The target is a DUF904 domain-containing protein from Bradyrhizobium, and the sequence used here may be a single domain of it. Its site is largely helical, a strip of nonpolar side chains bordered by charged and polar ones.

Target sequence: MYKDAIIDELRQIELDVVEGEKRLAELEALLINLKRLNEDTAKVHAELEVMRKNQLDREQNRQRLLSLLHP

The binder is a nanobody of 124 residues, with this starting sequence: EVQVVESGGGLVQPGGSLRLSCAASGFDPVTRIVAIAWYRQAPGNQHERVAIIASIGFAVYRDSVKGRFTISRDNAKNTGYLQMNSLKSEDTAVYYCATALSPLDIINDEKDYWGQGTQVTVSS

Structure prediction before any mutation:
């Protein structure tokens, strides 16, 4: 059983998930700020769409690794 | 003690260039500067945001400076930069650097720490 290898990979993906959450929060805050200032939001919306897709992929990989630890 | 210091201002002719720097120091080593912004104020006017850059390098500009100004940052040094090209007389102002330490500070257009400003004068 390779539980130690799975745990190590899980540690890395958890770091990546947390970093992705921080980056999303920053740009979501920027989006809110731009709306309040009545400024163009198209670039931030486009970047958020990409970031949300990438974050979903990271979260799915985390779930996959968790499932390997608890069959 | 937390400090923000702007530098790089000066007198230039129209069409000229300047590079502003914003050095932030005195933060706890684990503190994340989530955004750096440049504001400017001409006499008799309110502050206006010129550009803002998130920690990931994503930047947004005021329409009047798009294509002429470039904001950047060096996260390892907690330093921000504003490269200003094709300067016009209407760019004359005191330029301020502001740092945000949380997403809430971005949302509220409140910055935790501001510098003293650096004068930019564009004159024939």
């Amino acid at each position: 059983m390779y539980k130690d290898a799975i745990i190590d990979e899980l540690r890395q993906i958890e770091l990546d998930v947390v970093e992705g959450e921080k980056r999303l929060a920053e740009l979501e805050a920027l989006l809110i700020n731009l709306k309040r200032l009545n400024e163009d939001t198209a670039k931030v919306h486009a970047e958020l769409e990409v970031m949300r897709k990438n974050q979903l992929d990271r979260e799915q990989n985390r779930q996959r690794l968790l499932s390997l630890l608890h069959p | 003690e937390v400090q923000v210091v702007e530098s790089g201002g000066g007198l230039v002719q129209p069409g000229g260039s300047l590079r502003l720097s914003c050095a932030a120091s005195g933060f706890d080593p684990v503190t994340r500067i989530v955004a750096i912004a440049w504001y400017r104020q001409a006499p008799g006017n309110q502050h206006e945001r010129v550009a803002i850059i998130a920690s990931i390098g994503f930047a947004v500009y005021r329409d009047s400076v798009k294509g002429r100004f470039t904001i950047s940052r060096d996260n390892a040094k907690n330093t921000g930069y504003l490269q200003m090209n094709s300067l016009k007389s209407e760019d004359t102002a005191v330029y301020y650097c502001a740092t945000a330490l949380s997403p809430l500070d971005i949302i509220n257009d409140e910055k935790d720490y501001w510098g003293q400003g650096t004068q930019v004068t564009v004159s024939s």

Numbering runs sequentially along each chain and follows no antibody scheme. All structures and binding outcomes here are predictions from a modeled interface, not measurements.

In the starting complex, binder Arg32 in CDR1 forms salt bridges with target Glu19 and Glu26. In CDR2, Ser55 hydrogen-bonds to the same Glu26, while Phe58 lies against target Leu27, Leu30, Lys43, Val44 and Glu47. In CDR3, Pro103, Ile106 and Ile107 cover target Ala25, Ala29, Leu30 and Ile32. Each mutant is made from the current lead, initially this design, and its mutations are carried forward only if predicted binding improves.

The binder bearing Ala54Arg and Ile106Val is predicted to engage the target far less tightly than the starting design does. Binder Ala54, in CDR2, only grazes target Glu26 and Leu27, while Ile106 rests on target Ala29 and Leu30. The mutant cannot be placed reliably on the target. A long, charged arginine may fit poorly, and valine shortens a nonpolar contact, but the two effects cannot be separated.

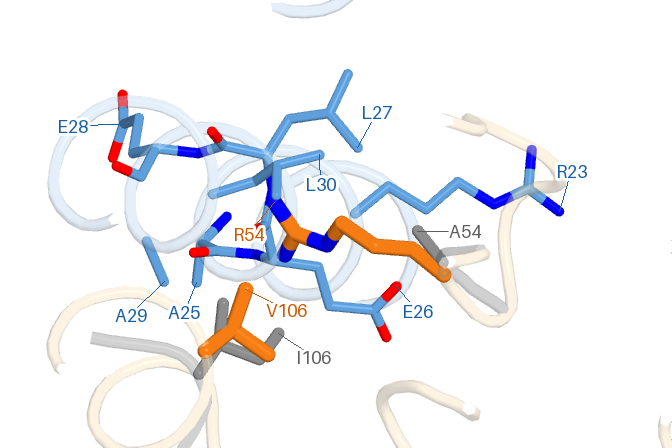
Ala54Arg and Ile106Val are overlaid on the earlier pose, with old side chains gray, new ones orange, and target residues, including Glu26, Leu27, Ala29 and Leu30, blue. Each close-up shows one of several predicted models, with close polar atoms joined by dashes; the text goes by what most predictions agree on, which may be fewer bonds.

Ser55Ala appears to impair modeled binding severely. The mutation removes only the hydroxyl that bonds to target Glu26, yet no dependable complex remains. A hydroxyl is a good partner for a carboxylate partly shielded from water, and this one probably helps to anchor CDR2.

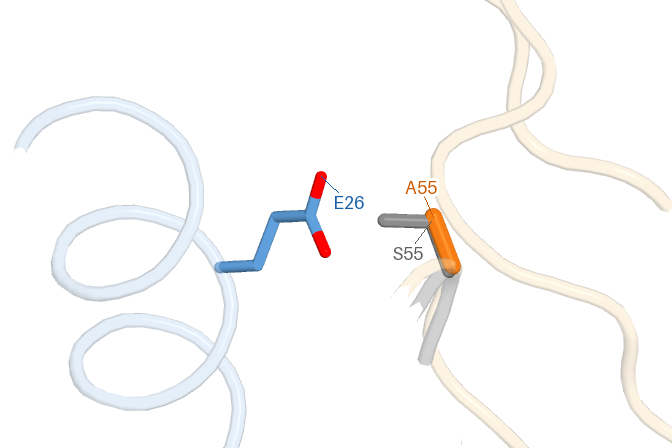
Ser55Ala is overlaid on the earlier pose beside target Glu26.

The Ala54Leu variant, set against the current lead, is predicted to be a stronger binder. Where alanine hardly reaches the helix, leucine lies against target Glu26, Leu27 and Leu30. The backbone of binder Ala59 also gains a hydrogen bond to target Lys43, although binder Ile56 loses contact with target Leu27, and binder Val60 with target Leu34. Leucine likely fills vacant space over the nonpolar strip. This mutant becomes the current lead.

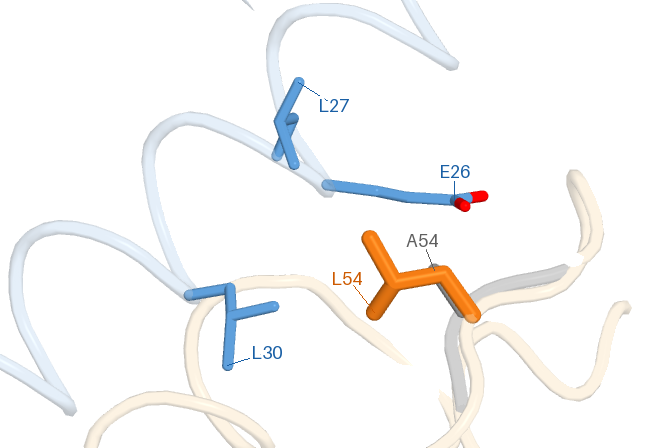
Ala54Leu is shown with target Glu26, Leu27 and Leu30.

In this model, Arg32His with Ile107Phe appears to leave the binder much worse at binding the target. Histidine, shorter and mostly uncharged, touches target Lys22 but forfeits the salt bridges to Glu19 and Glu26. Binder residue 107 leaves target Ala29 and Ile32 for Leu30, Asn33, Leu34 and Leu37, losing its backbone hydrogen bond to target Arg36. The bond from framework Arg49 to target Asn33 also goes. Either mutation could be responsible.

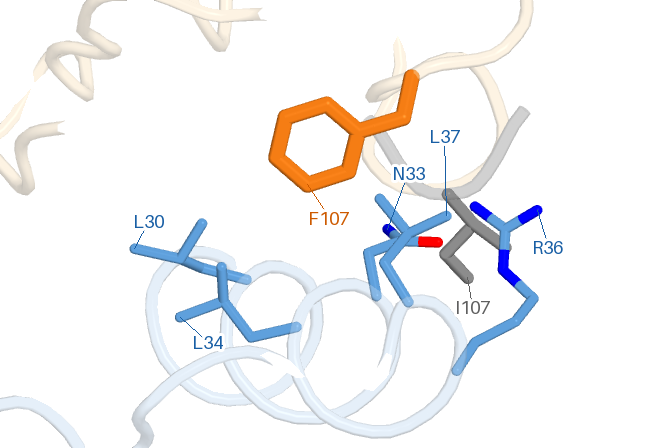
Ile107Phe is shown with target Leu30, Asn33, Leu34, Arg36 and Leu37, the old binder overlaid on the new pose.

The binder bearing Pro103Phe is expected to engage the target less tightly than the current lead does. Phenylalanine keeps proline's contact with target Ala25 and extends to Glu26. Despite some gains elsewhere, binder Arg49 loses its salt bridge to target Glu39, and binder Ile52 parts from target Leu30. Proline's restraint on the CDR3 backbone may be worth more than the added surface.

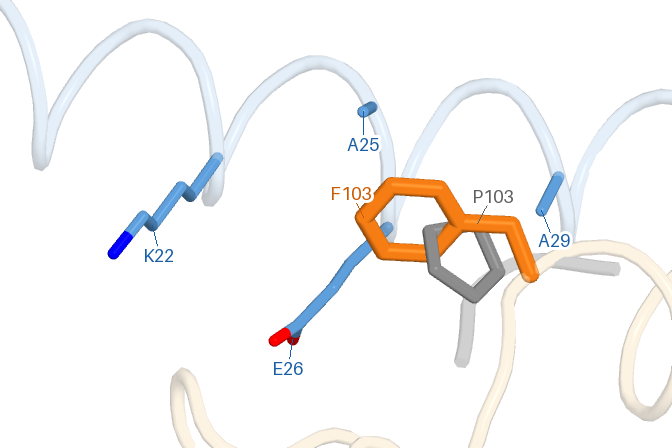
Pro103Phe is shown with target Lys22, Ala25, Glu26 and Ala29.

Phe58Val with Pro103Trp appears to impair computed binding greatly. Valine retains target Leu27 and Glu47 but no longer reaches Leu30, Lys43 or Val44. Tryptophan, for all its bulk, touches only target Ala25, as proline does. Lost packing in CDR2 and lost rigidity in CDR3 may both contribute, and a new hydrogen bond from binder Asn108 to target Arg36 does not compensate.

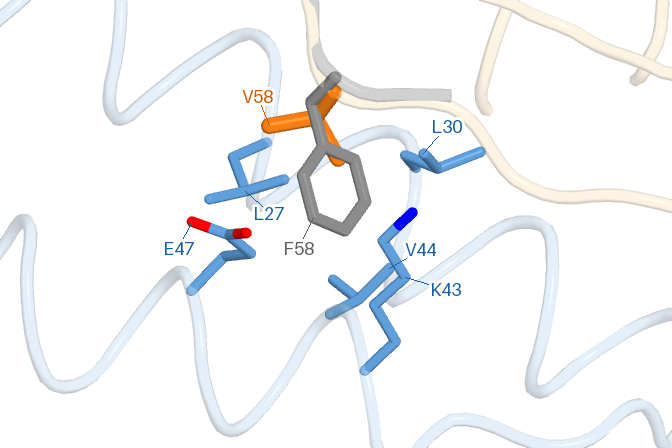
Phe58Val is shown with target Leu27, Leu30, Lys43, Val44 and Glu47.

The Leu54Asn variant, set against the current lead, is predicted to be a far weaker binder. Packing against target Glu26, Leu27 and Leu30 gives way to a hydrogen bond with the backbone of target Ala25, and the nanobody sits differently. Since asparagine is close to leucine in size, the position seems to need nonpolar character as well as volume.

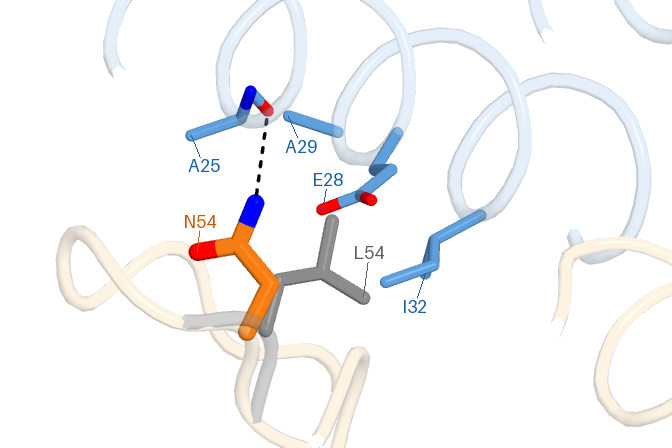
Leu54Asn is shown with target Ala25, Glu28, Ala29 and Ile32, the old binder overlaid on the new pose.

In this model, Pro103Ile with Ile107Trp appears to leave the binder much worse at binding. The original residues cover target Ala25, Ala29 and Ile32, on successive helical turns, whereas the mutant has no trustworthy placement. The indole may be too large here, or the loop may lose its shape without proline.

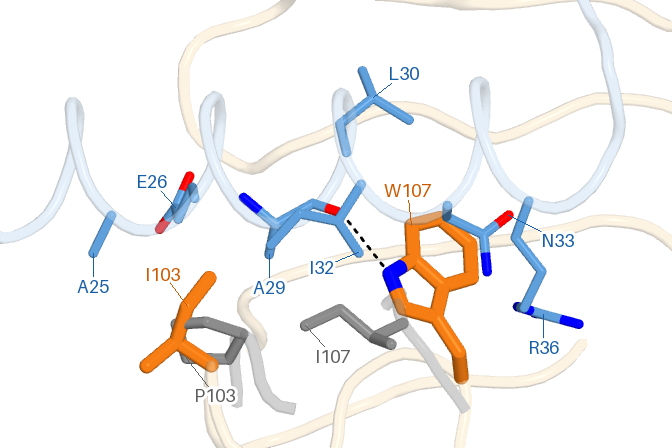
Pro103Ile and Ile107Trp are shown with target residues including Ala25, Ala29, Ile32 and Arg36.

The binder bearing Phe58Tyr and Pro103Ile is predicted to engage the target far less tightly than the current lead does. Its position is too uncertain for new contacts to be read. Tyrosine would bring a hydroxyl toward target Leu27, Leu30 and Val44, where burial could be costly. However, Pro103Ile is shared with the preceding mutant and could account for both results.

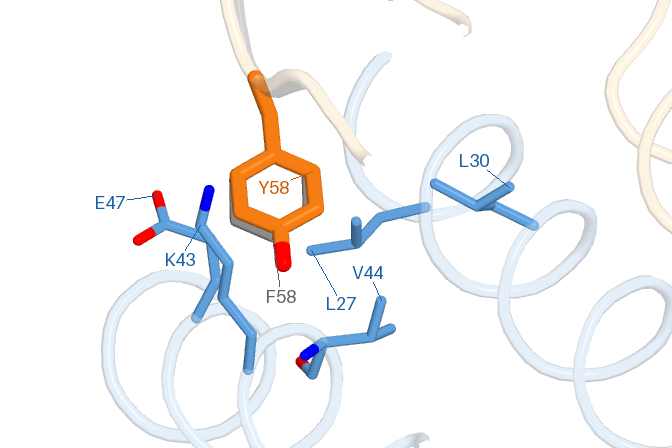
Phe58Tyr is overlaid on the earlier pose among target Leu27, Leu30, Lys43, Val44 and Glu47.

Leu54Ile with Ile56Arg appears to impair modeled binding sharply, leaving no well-defined complex. Isoleucine branches closer to the backbone than leucine and may fit less well against target Leu27 and Leu30. Binder Ile56 rests on target Arg23 and Met51, so an arginine there could also bring like charges together.

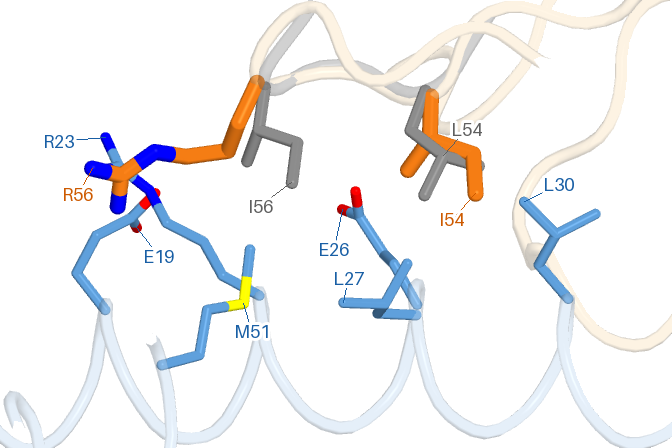
Leu54Ile and Ile56Arg are overlaid on the earlier pose near target Arg23, Glu26, Leu27, Leu30 and Met51.

The variant with Val30Ser and Asp105Arg, set against the current lead, is predicted to be a stronger binder. Neither position, in CDR1 and CDR3 respectively, makes lasting contact with the target before or after mutation. Elsewhere, binder Arg32 gains packing against target Lys22, and binder Asn108 bonds to target Arg36. Binder Arg49, Ile52 and Ile106 lose their respective contacts with target Glu39, Leu30 and Glu26. These exchanges do not clearly explain the gain. Both mutations join Leu54 in the current lead.

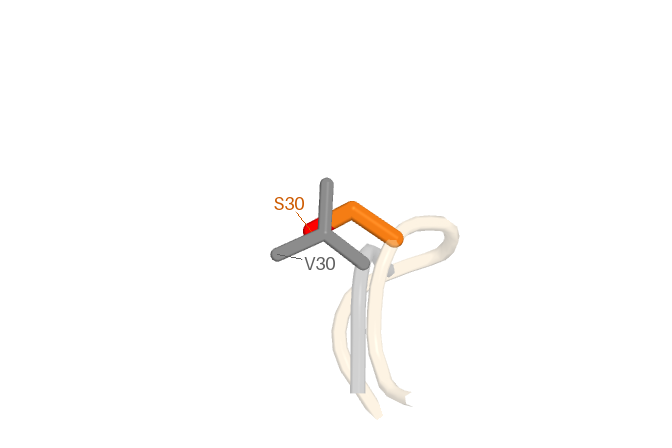
Val30Ser is shown with no target residue near enough to draw.

In this model, Ile56Ser with Lys111Tyr appears to leave the binder better at binding the target. Serine keeps isoleucine's contact with target Arg23, while CDR3 residue 111 has no stable target partner in either form. Binder Ile52 returns to target Leu30, the binder's Ile107 backbone bonds to target Arg36, and binder Asp109 bonds to target Asn33. A small polar residue may suit the charged border, though neither mutation can be credited alone. Both are carried into the current lead.

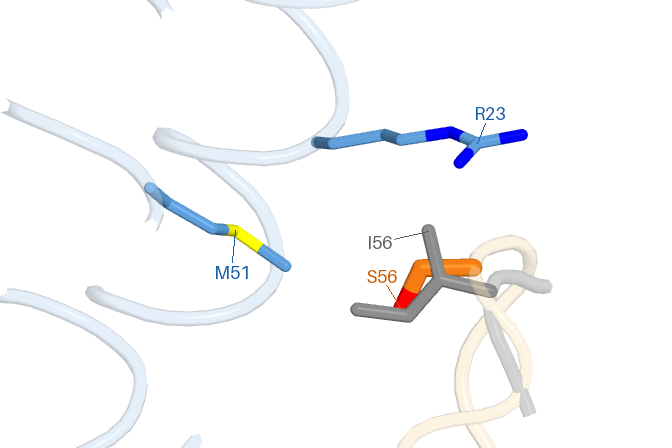
Ile56Ser is shown with target Arg23 and Met51.

The binder bearing Phe58Leu and Ile107Thr is expected to engage the target about as tightly as the current lead does. Leucine holds target Leu27 and Glu47 but gives up Leu30, Lys43 and Val44. Threonine loses target Ala29 while keeping Ile32 and the backbone bond to Arg36. The aromatic ring thus seems dispensable in this setting. Valine at binder position 58 touches the same residues as leucine, so those lost contacts alone may not explain its earlier result. The current lead stands.

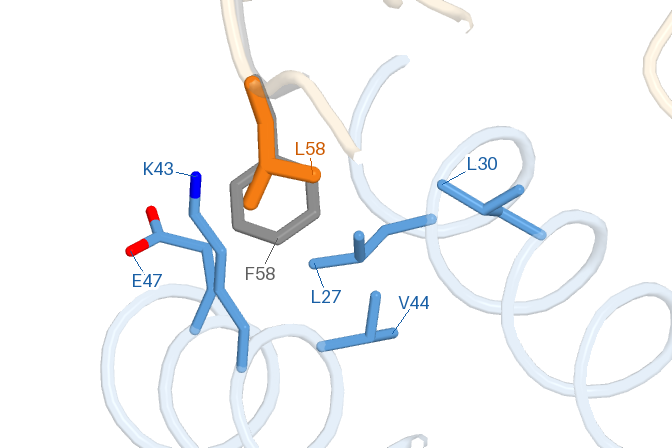
Phe58Leu is shown with target Leu27, Leu30, Lys43, Val44 and Glu47.

Ser56Ala with Pro103Leu appears to impair computed binding heavily. The original residues touch target Arg23 and Ala25 respectively, and the mutant finds no convincing position. This agrees with the other replacements of binder Pro103, although loss of the serine hydroxyl may also matter.

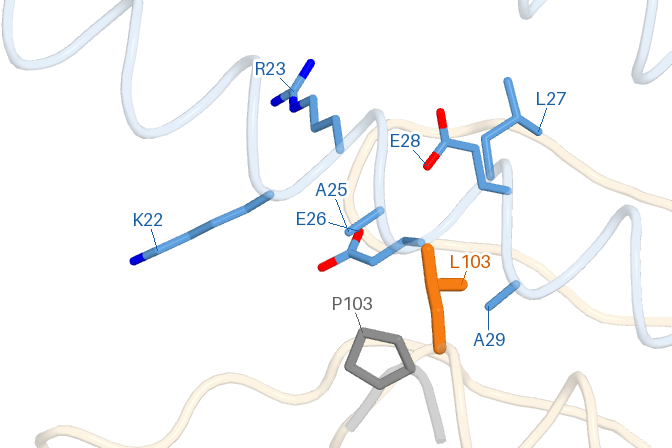
Pro103Leu is overlaid on the earlier pose near target residues including Lys22, Ala25, Glu26 and Ala29.

The variant with Arg32Glu and Ile52Arg, set against the current lead, is predicted to be a much weaker binder. No reliable complex emerges, but the old contacts suggest why. Glutamate would face target Glu19 and Glu26, turning attraction into repulsion that nearby Lys22 and Arg23 may not offset. In CDR2, arginine would put a charge where Ile52 covers target Leu30.

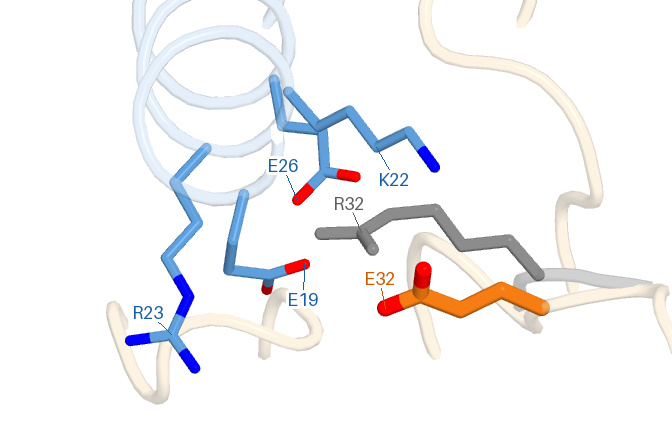
Arg32Glu is overlaid on the earlier pose with target Glu19, Lys22, Arg23 and Glu26.

In this model, Arg32Lys with Phe58Trp appears to leave the binder far worse at binding, with no settled placement. Both mutations preserve chemical class but alter shape. Lysine lacks the broad guanidinium group that may be needed to span target Glu19 and Glu26, and tryptophan may crowd target Leu30 and Val44.

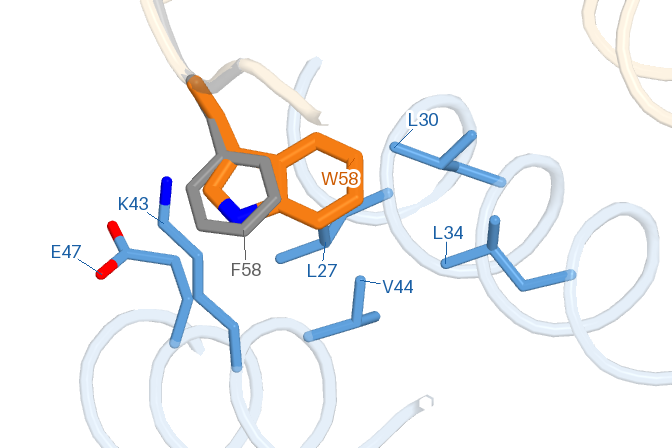
Phe58Trp is overlaid on the earlier pose among target Leu27, Leu30, Leu34, Lys43, Val44 and Glu47.

The binder bearing Ile106Asn and Ile107Leu is predicted to engage the target far less tightly than the current lead does. Its contacts cannot be assigned with confidence. Asparagine would set a polar amide against target Ala29 and Leu30, which seems the likelier cost, but leucine's different branching beside target Ile32 cannot be excluded.

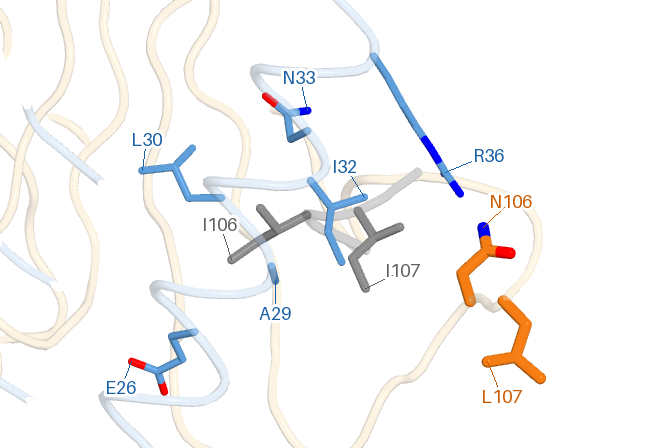
Ile106Asn and Ile107Leu are overlaid on the earlier pose near target Ala29, Leu30, Ile32, Asn33 and Arg36.

The best design of the series carries Val30Ser, Ala54Leu, Ile56Ser, Asp105Arg and Lys111Tyr. It is predicted to bind far better than the starting design, and its interface is modeled with confidence.

Final sequence: EVQVVESGGGLVQPGGSLRLSCAASGFDPSTRIVAIAWYRQAPGNQHERVAIILSSGFAVYRDSVKGRFTISRDNAKNTGYLQMNSLKSEDTAVYYCATALSPLRIINDEYDYWGQGTQVTVSS

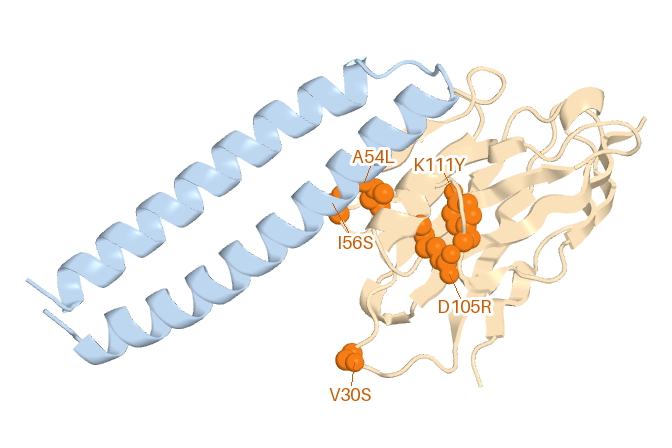
The whole final complex shows the target in pale blue and the binder in pale orange, with side chains that differ from the start as orange spheres.

The predictions favor a binder that covers the target's nonpolar strip closely and pairs with its polar border. Single mutations give the clearest preferences: leucine at binder position 54 over target Leu27 and Leu30, a serine hydroxyl at 55 for target Glu26, and proline at 103 against target Ala25.

Paired mutations suggest, less firmly, keeping binder Arg32 between target Glu19 and Glu26, and nonpolar side chains at binder positions 52 and 106 around target Leu30. The binder's Phe58 and Ile107 can give way together to leucine and threonine, with the backbone bond to target Arg36 intact. Binder Ser30 with Arg105, and Ser56 with Tyr111, are favored as pairs, although only Ser56 steadily touches the target.

The predictions disfavor polar or charged groups over the center of the strip, removal of the binder's Ser55 hydroxyl, and the tested replacements of its Arg32 and Pro103. Added bulk is useful in going from alanine to leucine at binder position 54, whereas every mutant with a larger aromatic residue at 58, 103 or 107 is predicted to bind more weakly.